# Mutating a minibinder against a bacterial HAD-IIIA family hydrolase

Target hydrolase: MNEKIRKSLSNIKLLASDVDGVLTDGGLYYSESGLTFKKFNVKDGMAVRLLKEKGVYSALISTDSSDIPKMRAERLKMDFCITGSWDKLEKLKEICEELTISLDECAFIGDDVNDLEILNSVGLSFSPSDAVDSVRNSVDIVLKSKGGEGAFREAADLILSSK

Starting minibinder: QTPADVFDANGVARIGGFDFPFPNFKSEKDRELAAEVYLELLEDPKFRALLAAGTSESYEKFASVILERVKERR

Co-folded model of the target and the binder:
């Protein structure tokens, strides 16, 4: 790991993440009646508590307008959960204003091209190992974990190890 | 293991290494019904085999059966 990345990790005060393709494997599950669920990996479960113990905030920022991202954020006790947002960078800037931090102190985990704007704007960008090629080629760190296989926890552990 | 151990107050079930939020199971009645279905599936060797297989896909199948059976009983 190069020295610039190590310094960036130590500077992070907020870990924000997409939901689908990062906390999940990207699968969509629907019934004929419209009932649904998502599948979240338990490996991510302790990440938020460990981040909080080191003074690092956590957020989900998702285009998904269902209740599912909020249910996950509540279970994990995340500090922020933004749903139904098509301008993730604008929402991250609002969070930064509330916390009195800069984008350089934020990390974001994204997996697809709609995340490129926010990924190119944060101080440290991550993708899961199975993100699309253009995202993997743009981020600072490509995680070893696939989406839904502990990618959020892996990013959190990297940040925590720098503190 | 109790129904509360399987589904939390917000309709999230833990199955194997995964959490499955079911936004449609928010009422206490829906959660109780889902827990009854879960316990019934544990009595059936076919569905115990899904848990024993221990893969992401087998747990998805198990969660899907819960969803369908709750729908049928509503």
């Amino acid at each position: 790991m190069n020295e610039k990345i190590r310094k960036s990790l130590s500077n992070i005060k907020l870990l924000a993440s997409d939901v689908d393709g990062v906390l999940t494997d990207g699968g969509l599950y629907y019934s004929e009646s419209g009932l649904t669920f998502k599948k979240f990996n338990v490996k991510d479960g302790m990440a938020v508590r460990l981040l909080k113990e080191k003074g690092v905030y956590s957020a989900l920022i998702s285009t998904d307008s269902s209740d599912i991202p909020k249910m996950r954020a509540e279970r994990l006790k995340m500090d922020f959960c933004i749903t139904g947002s098509w301008d993730k960078l604008e929402k991250l800037k609002e969070i930064c204003e509330e916390l009195t931090i800069s984008l350089d102190e934020c990390a974001f985990i994204g997996d697809d091209v709609n995340d490129l704007e926010i990924l190119n704007s944060v101080g440290l960008s991550f993708s899961p190992s199975d993100a699309v090629d253009s995202v993997r080629n743009s981020v600072d760190i490509v995680l070893k974990s696939k989406g839904g296989e502990g990618a959020f926890r892996e990013a959190a552990d990297l940040i925590l190890s720098s503190k | 293991q109790t129904p509360a151990d399987v589904f939390d107050a917000n309709g999230v079930a833990r199955i194997g290494g995964f959490d499955f939020p079911f936004p449609n199971f928010k009422s206490e009645k829906d959660r109780e019904l889902a827990a009854e279905v879960y316990l019934e599936l544990l009595e059936d060797p076919k569905f115990r085999a899904l848990l024993a297989a221990g893969t992401s896909e087998s747990y998805e199948k198990f969660a899907s059966v819960i969803l369908e059976r709750v729908k049928e009983r509503r």

All structures and outcomes described here were computed, and none was measured by experiment.

## F18Q

F18Q sharply decreased predicted affinity. In the starting design, F18 on the binder's second strand lay against the target's strand residues K39, F40 and N41. With glutamine there, the complex could not be modelled reliably. A flexible amide was probably a poor substitute for the broad face of the ring.

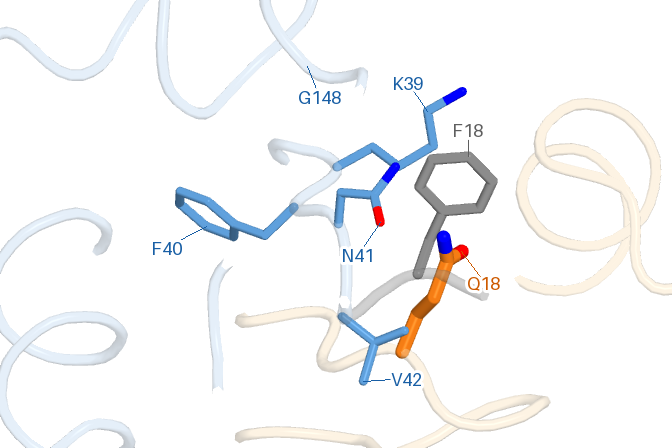
F18Q beside target K39, F40 and N41, with the old side chain gray, the new one orange and target residues blue. Each close-up shows one of several predicted models, with close polar atoms joined by dashes; only those that persist from model to model count as bonds in the text.

## T2R

T2R improved predicted binding and became the current lead. Neither threonine nor arginine made lasting contact with the target from this loop at the binder's N-terminus. Elsewhere, binder L67 lost touch with target L35, so the contacts did not explain the gain.

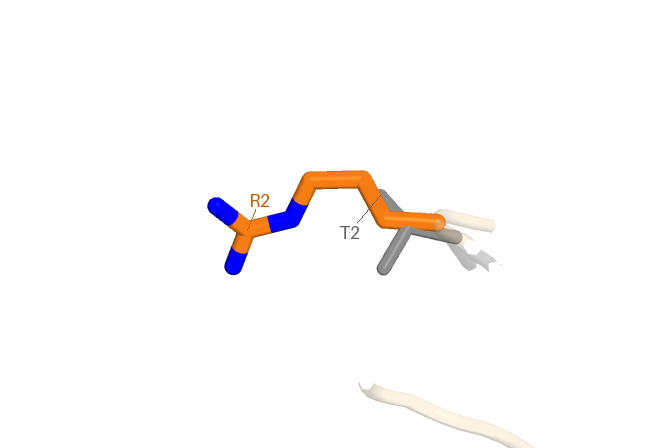
T2R, with no target residue near enough to be drawn.

## F18Y/P21S/A63M

F18Y/P21S/A63M was predicted to bind more tightly, and all three mutations were carried forward. Y18 kept a ring against target K39 and N41, though no longer against F40. On the same binder strand, S21 gave up proline's contacts with target I68 and M71, stayed against F40 and formed a backbone hydrogen bond with K38. Serine has the backbone NH that proline lacks, which may have extended the pairing between binder and target strands.

In the binder's third helix, M63 met target F37, as alanine had, while binder L67 and R74 picked up contacts with target L35. No single mutation could be credited.

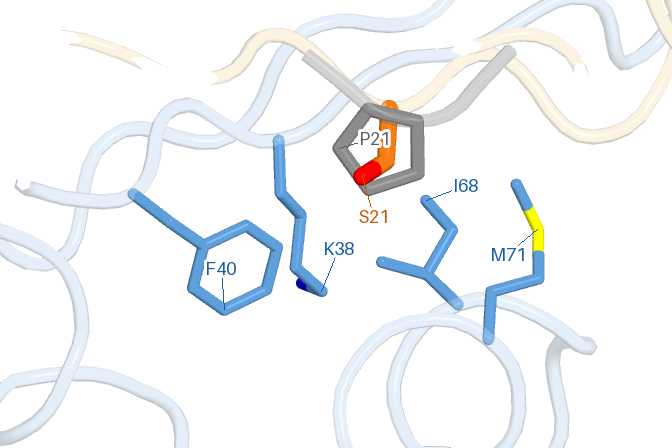
P21S with target K38, F40, I68 and M71.

## D19E

D19E left predicted binding essentially unchanged and was not kept. On the binder's second strand, both acids formed a backbone hydrogen bond with target F40 and salt bridges with the helical R72 and R75. The longer glutamate also leaned against target V42 and R75, to no evident benefit.

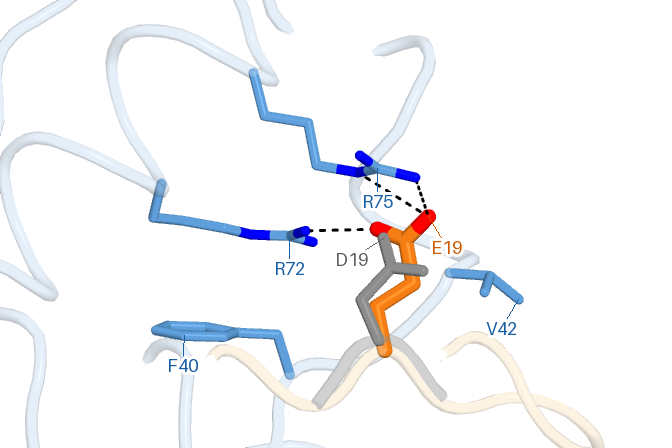
D19E with target F40, V42, R72 and R75.

## Y18M/D19Q/L67S

Y18M/D19Q/L67S was computed to be highly unfavorable and gave no dependable binding pose. It removed the ring beside target K39 and N41, neutralized the acid facing R72 and R75, and put a small polar residue where a helical leucine had covered target L35, T36 and F37. Any of these losses could have contributed.

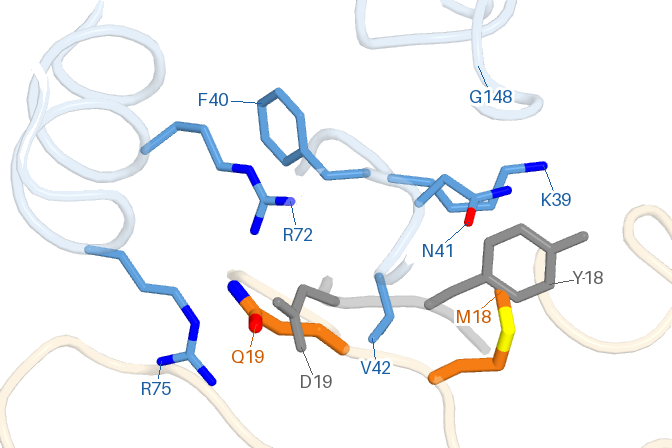
Y18M and D19Q, overlaid on the earlier design's pose, near target K39, F40, N41, R72 and R75.

## K71A

K71A increased predicted affinity, and this mutant became the current lead. The lysine, late in the binder's third helix, had only grazed the target loop at S31, E32, S33 and L35. Alanine settled against L35, and binder L67 gained contacts with target Y30 and S31. Trimming a long, charged side chain may have let the helix fit the loop more closely.

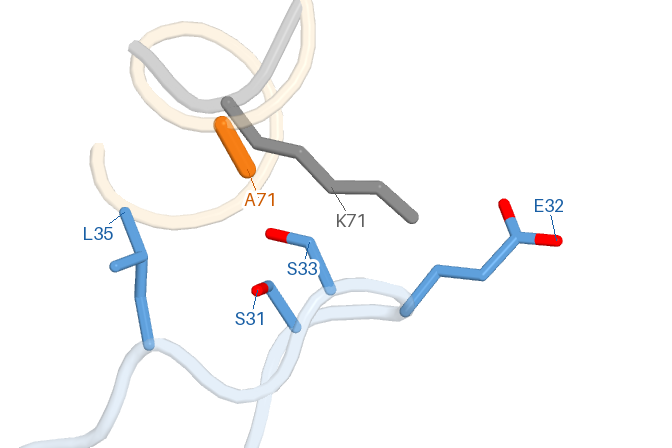
K71A with target S31, E32, S33 and L35.

## N10L/Y18G/M63Y

With N10L/Y18G/M63Y, predicted binding was greatly reduced and the binder's placement became uncertain. In the current lead, binder loop residue N10 only brushed target M71, M63 touched F37, and Y18 lay against K39 and N41 while hydrogen-bonding to E149. Losing the ring to glycine was a plausible cause, given F18Q, but the other mutations could not be ruled out.

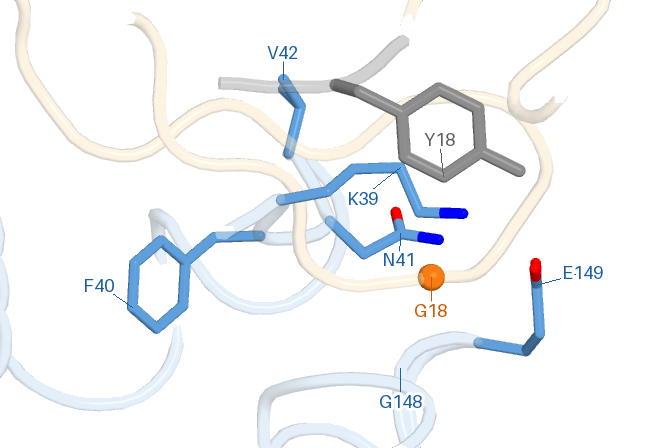
Y18G, overlaid on the earlier design's pose, near target K39, N41 and E149.

## F22K/P23Q/E68K

F22K/P23Q/E68K was predicted to weaken binding severely, and no credible complex emerged. Binder F22, on the second strand, had rested on target F37, and P23, in the following loop, on T36, I68 and M71. Charged or polar replacements probably suited this largely nonpolar surface poorly. The mutant also reversed the charge of binder E68, which had touched target S31.

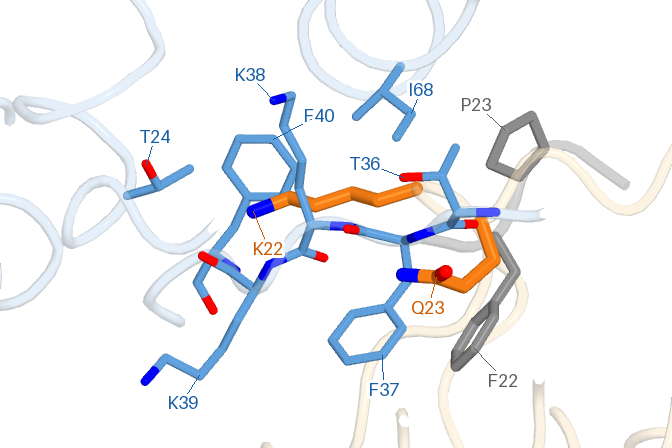
F22K and P23Q, overlaid on the earlier design's pose, near target T36, F37 and I68.

## Y18R

Predicted affinity fell steeply with Y18R. Arginine still touched target K39 and N41 and replaced tyrosine's hydrogen bond to E149 with a salt bridge, but it brought a positive charge close to K39. Binder E60 stopped lying against K39, and binder L67 and E68 left target S31. The new ion pair apparently could not offset the lost ring and the likely repulsion.

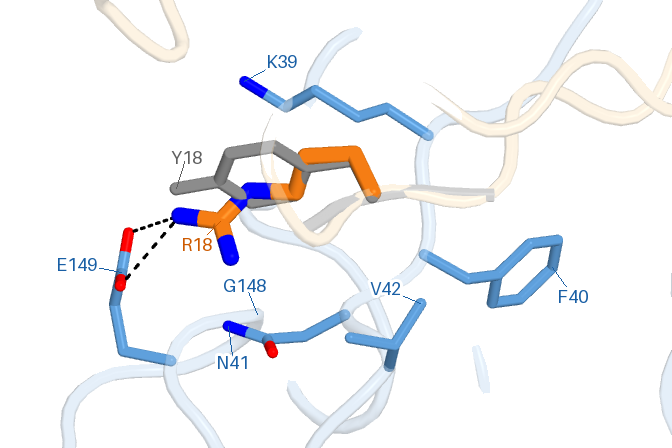
Y18R with target K39, N41 and E149.

## R14N

R14N made no appreciable difference to predicted binding and was set aside. On the binder's first strand, arginine had touched target V42 while sitting near the like charge of R75. Asparagine removed that charge but scarcely reached V42, and binder Y18 lost its hydrogen bond to target E149. These effects may have cancelled, or each may have mattered little.

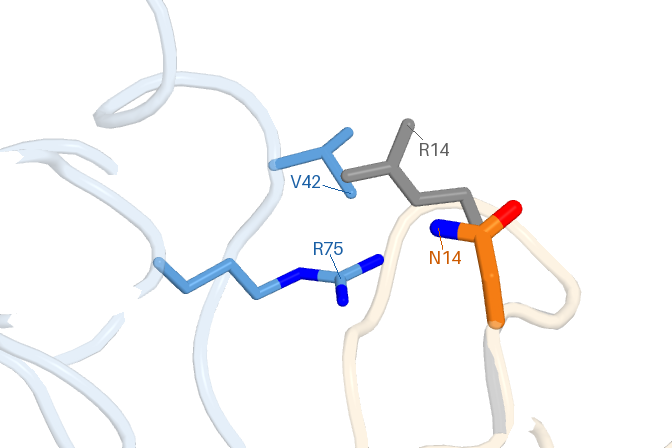
R14N with target V42 and R75.

## D19A

The D19A mutant was predicted to bind more weakly. Alanine preserved the backbone hydrogen bond with target F40 but lost the salt bridges to R72 and R75. Binder V12 also left target R75, and binder K26 lost its salt bridge to target D67. Since glutamate had been tolerated, charge seemed more important here than side-chain length.

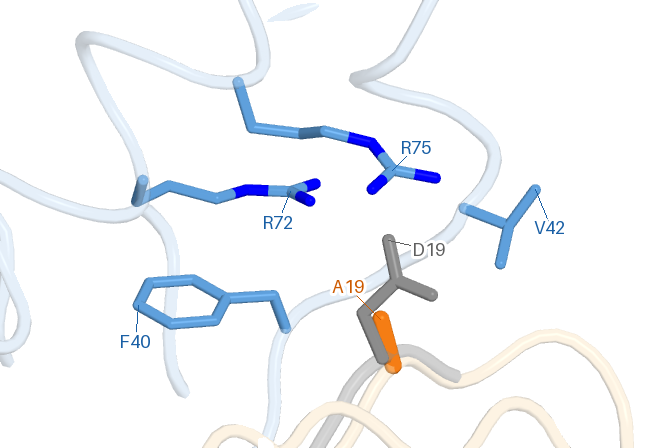
D19A with target F40, R72 and R75.

## N10A/G17N/P23K

N10A/G17N/P23K greatly reduced predicted binding. Among these binder loop residues, A10 still just grazed target M71, and N17 retained glycine's backbone hydrogen bond with V42. K23 kept proline's contacts with target T36 and I68, reached S66 and added a backbone hydrogen bond with T36, but left M71. Binder N24 also lost target L35. A poorer fit around position 23 was one possible cause, although asparagine might also have strained a turn suited to glycine.

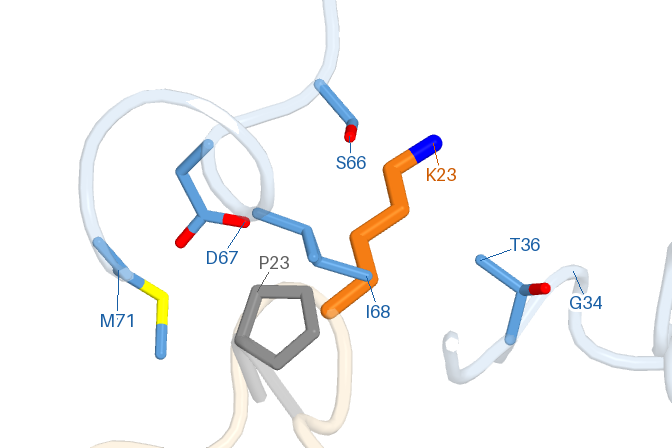
P23K with target T36, S66, I68 and M71.

## K26P/M63L/E68Y

A large decrease in predicted affinity followed K26P/M63L/E68Y. Proline in the binder loop gave up lysine's salt bridge with target D67 and its contact with M71. In the third helix, L63 no longer held target F37, and Y68 touched E32 instead of S31. Binder P23 also lost target T36 and M71, suggesting a wider loosening that could not be assigned to one mutation.

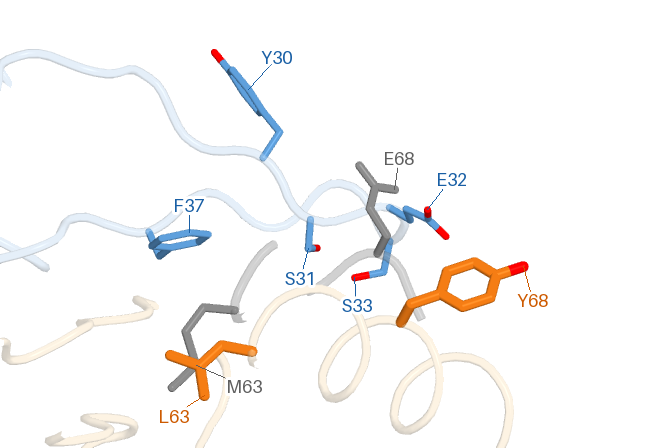
M63L and E68Y with target S31, E32 and F37.

## F22Q

F22Q was computed to be strongly unfavorable. Glutamine still touched target F37, but in the adjoining binder loop P23 lost target M71 and K26 lost its salt bridge to D67. The phenylalanine ring probably both matched F37 better and helped position that loop.

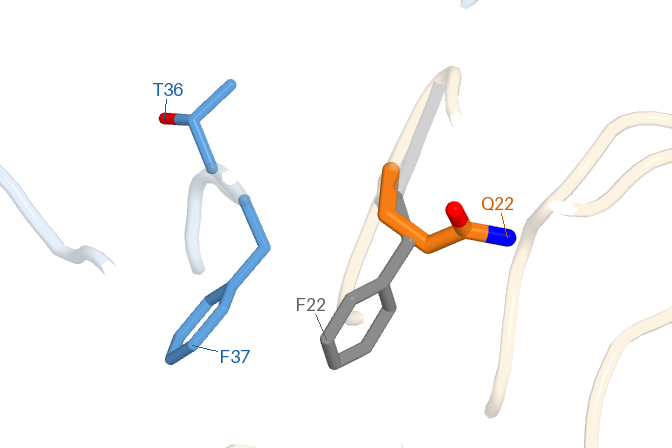
F22Q with target T36 and F37.

## V12L

V12L lowered predicted affinity. Leucine on the binder's first strand touched target R75, as valine had, but binder D19 lost its salt bridge to that arginine. The ion pair between binder K26 and target D67 also disappeared. The larger side chain may have nudged R75 away from its acidic partner.

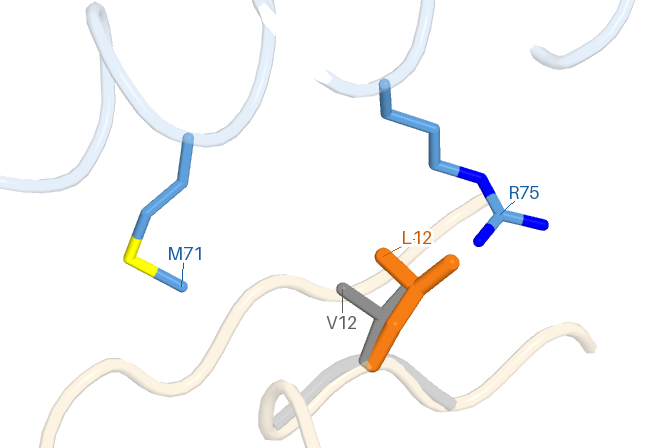
V12L with target M71 and R75.

## D19E/F22M/K26I

D19E/F22M/K26I was predicted to weaken binding. Binder E19 maintained the salt bridges with target R72 and R75, and M22 still touched F37, but I26 lost lysine's contacts with D67 and M71. Because D19E alone had been neutral in an earlier lead, the cost probably came from losing the ring at 22, the lysine at 26, or both.

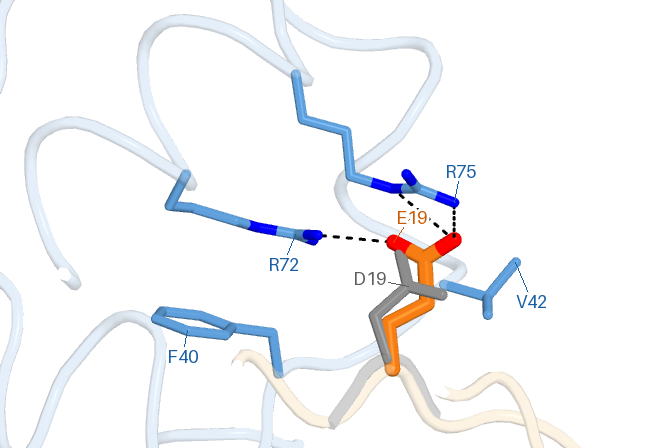
D19E with target F40, V42, R72 and R75.

## What the target wanted from a binder

The best design carried T2R/F18Y/P21S/A63M/K71A. It had a confidently modelled interface and was predicted to bind much more tightly than the starting design.

Final minibinder: QRPADVFDANGVARIGGYDFSFPNFKSEKDRELAAEVYLELLEDPKFRALLAAGTSESYEKFMSVILERVAERR

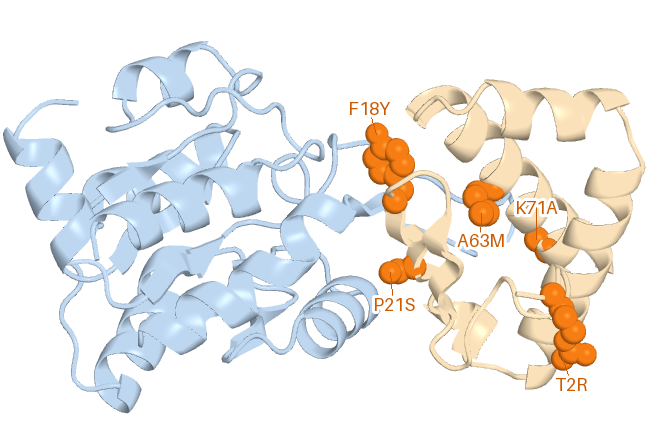
The final complex, with the target pale blue, the binder pale orange and side chains that differ from the start as orange spheres.

The predictions favored a binder whose backbone at positions 17, 19 and 21 paired with target V42, F40 and K38. Along that strand, they favored aromatic rings at 18, against target K39 and N41, and at 22, against F37, with an acid at 19 facing R72 and R75. Valine was preferred to leucine at 12, beside R75.

In the binder's third helix, the best design placed nonpolar M63, L67 and A71 against the target loop from Y30 to F37. It also retained P23 against target I68 and M71, and K26 opposite D67. Of these positions, only 71 was tested alone, and there alanine was preferred to lysine.

The predictions argued against glutamine at binder positions 18 and 22, a positive charge at 18 beside target K39, and removal of the acid at 19.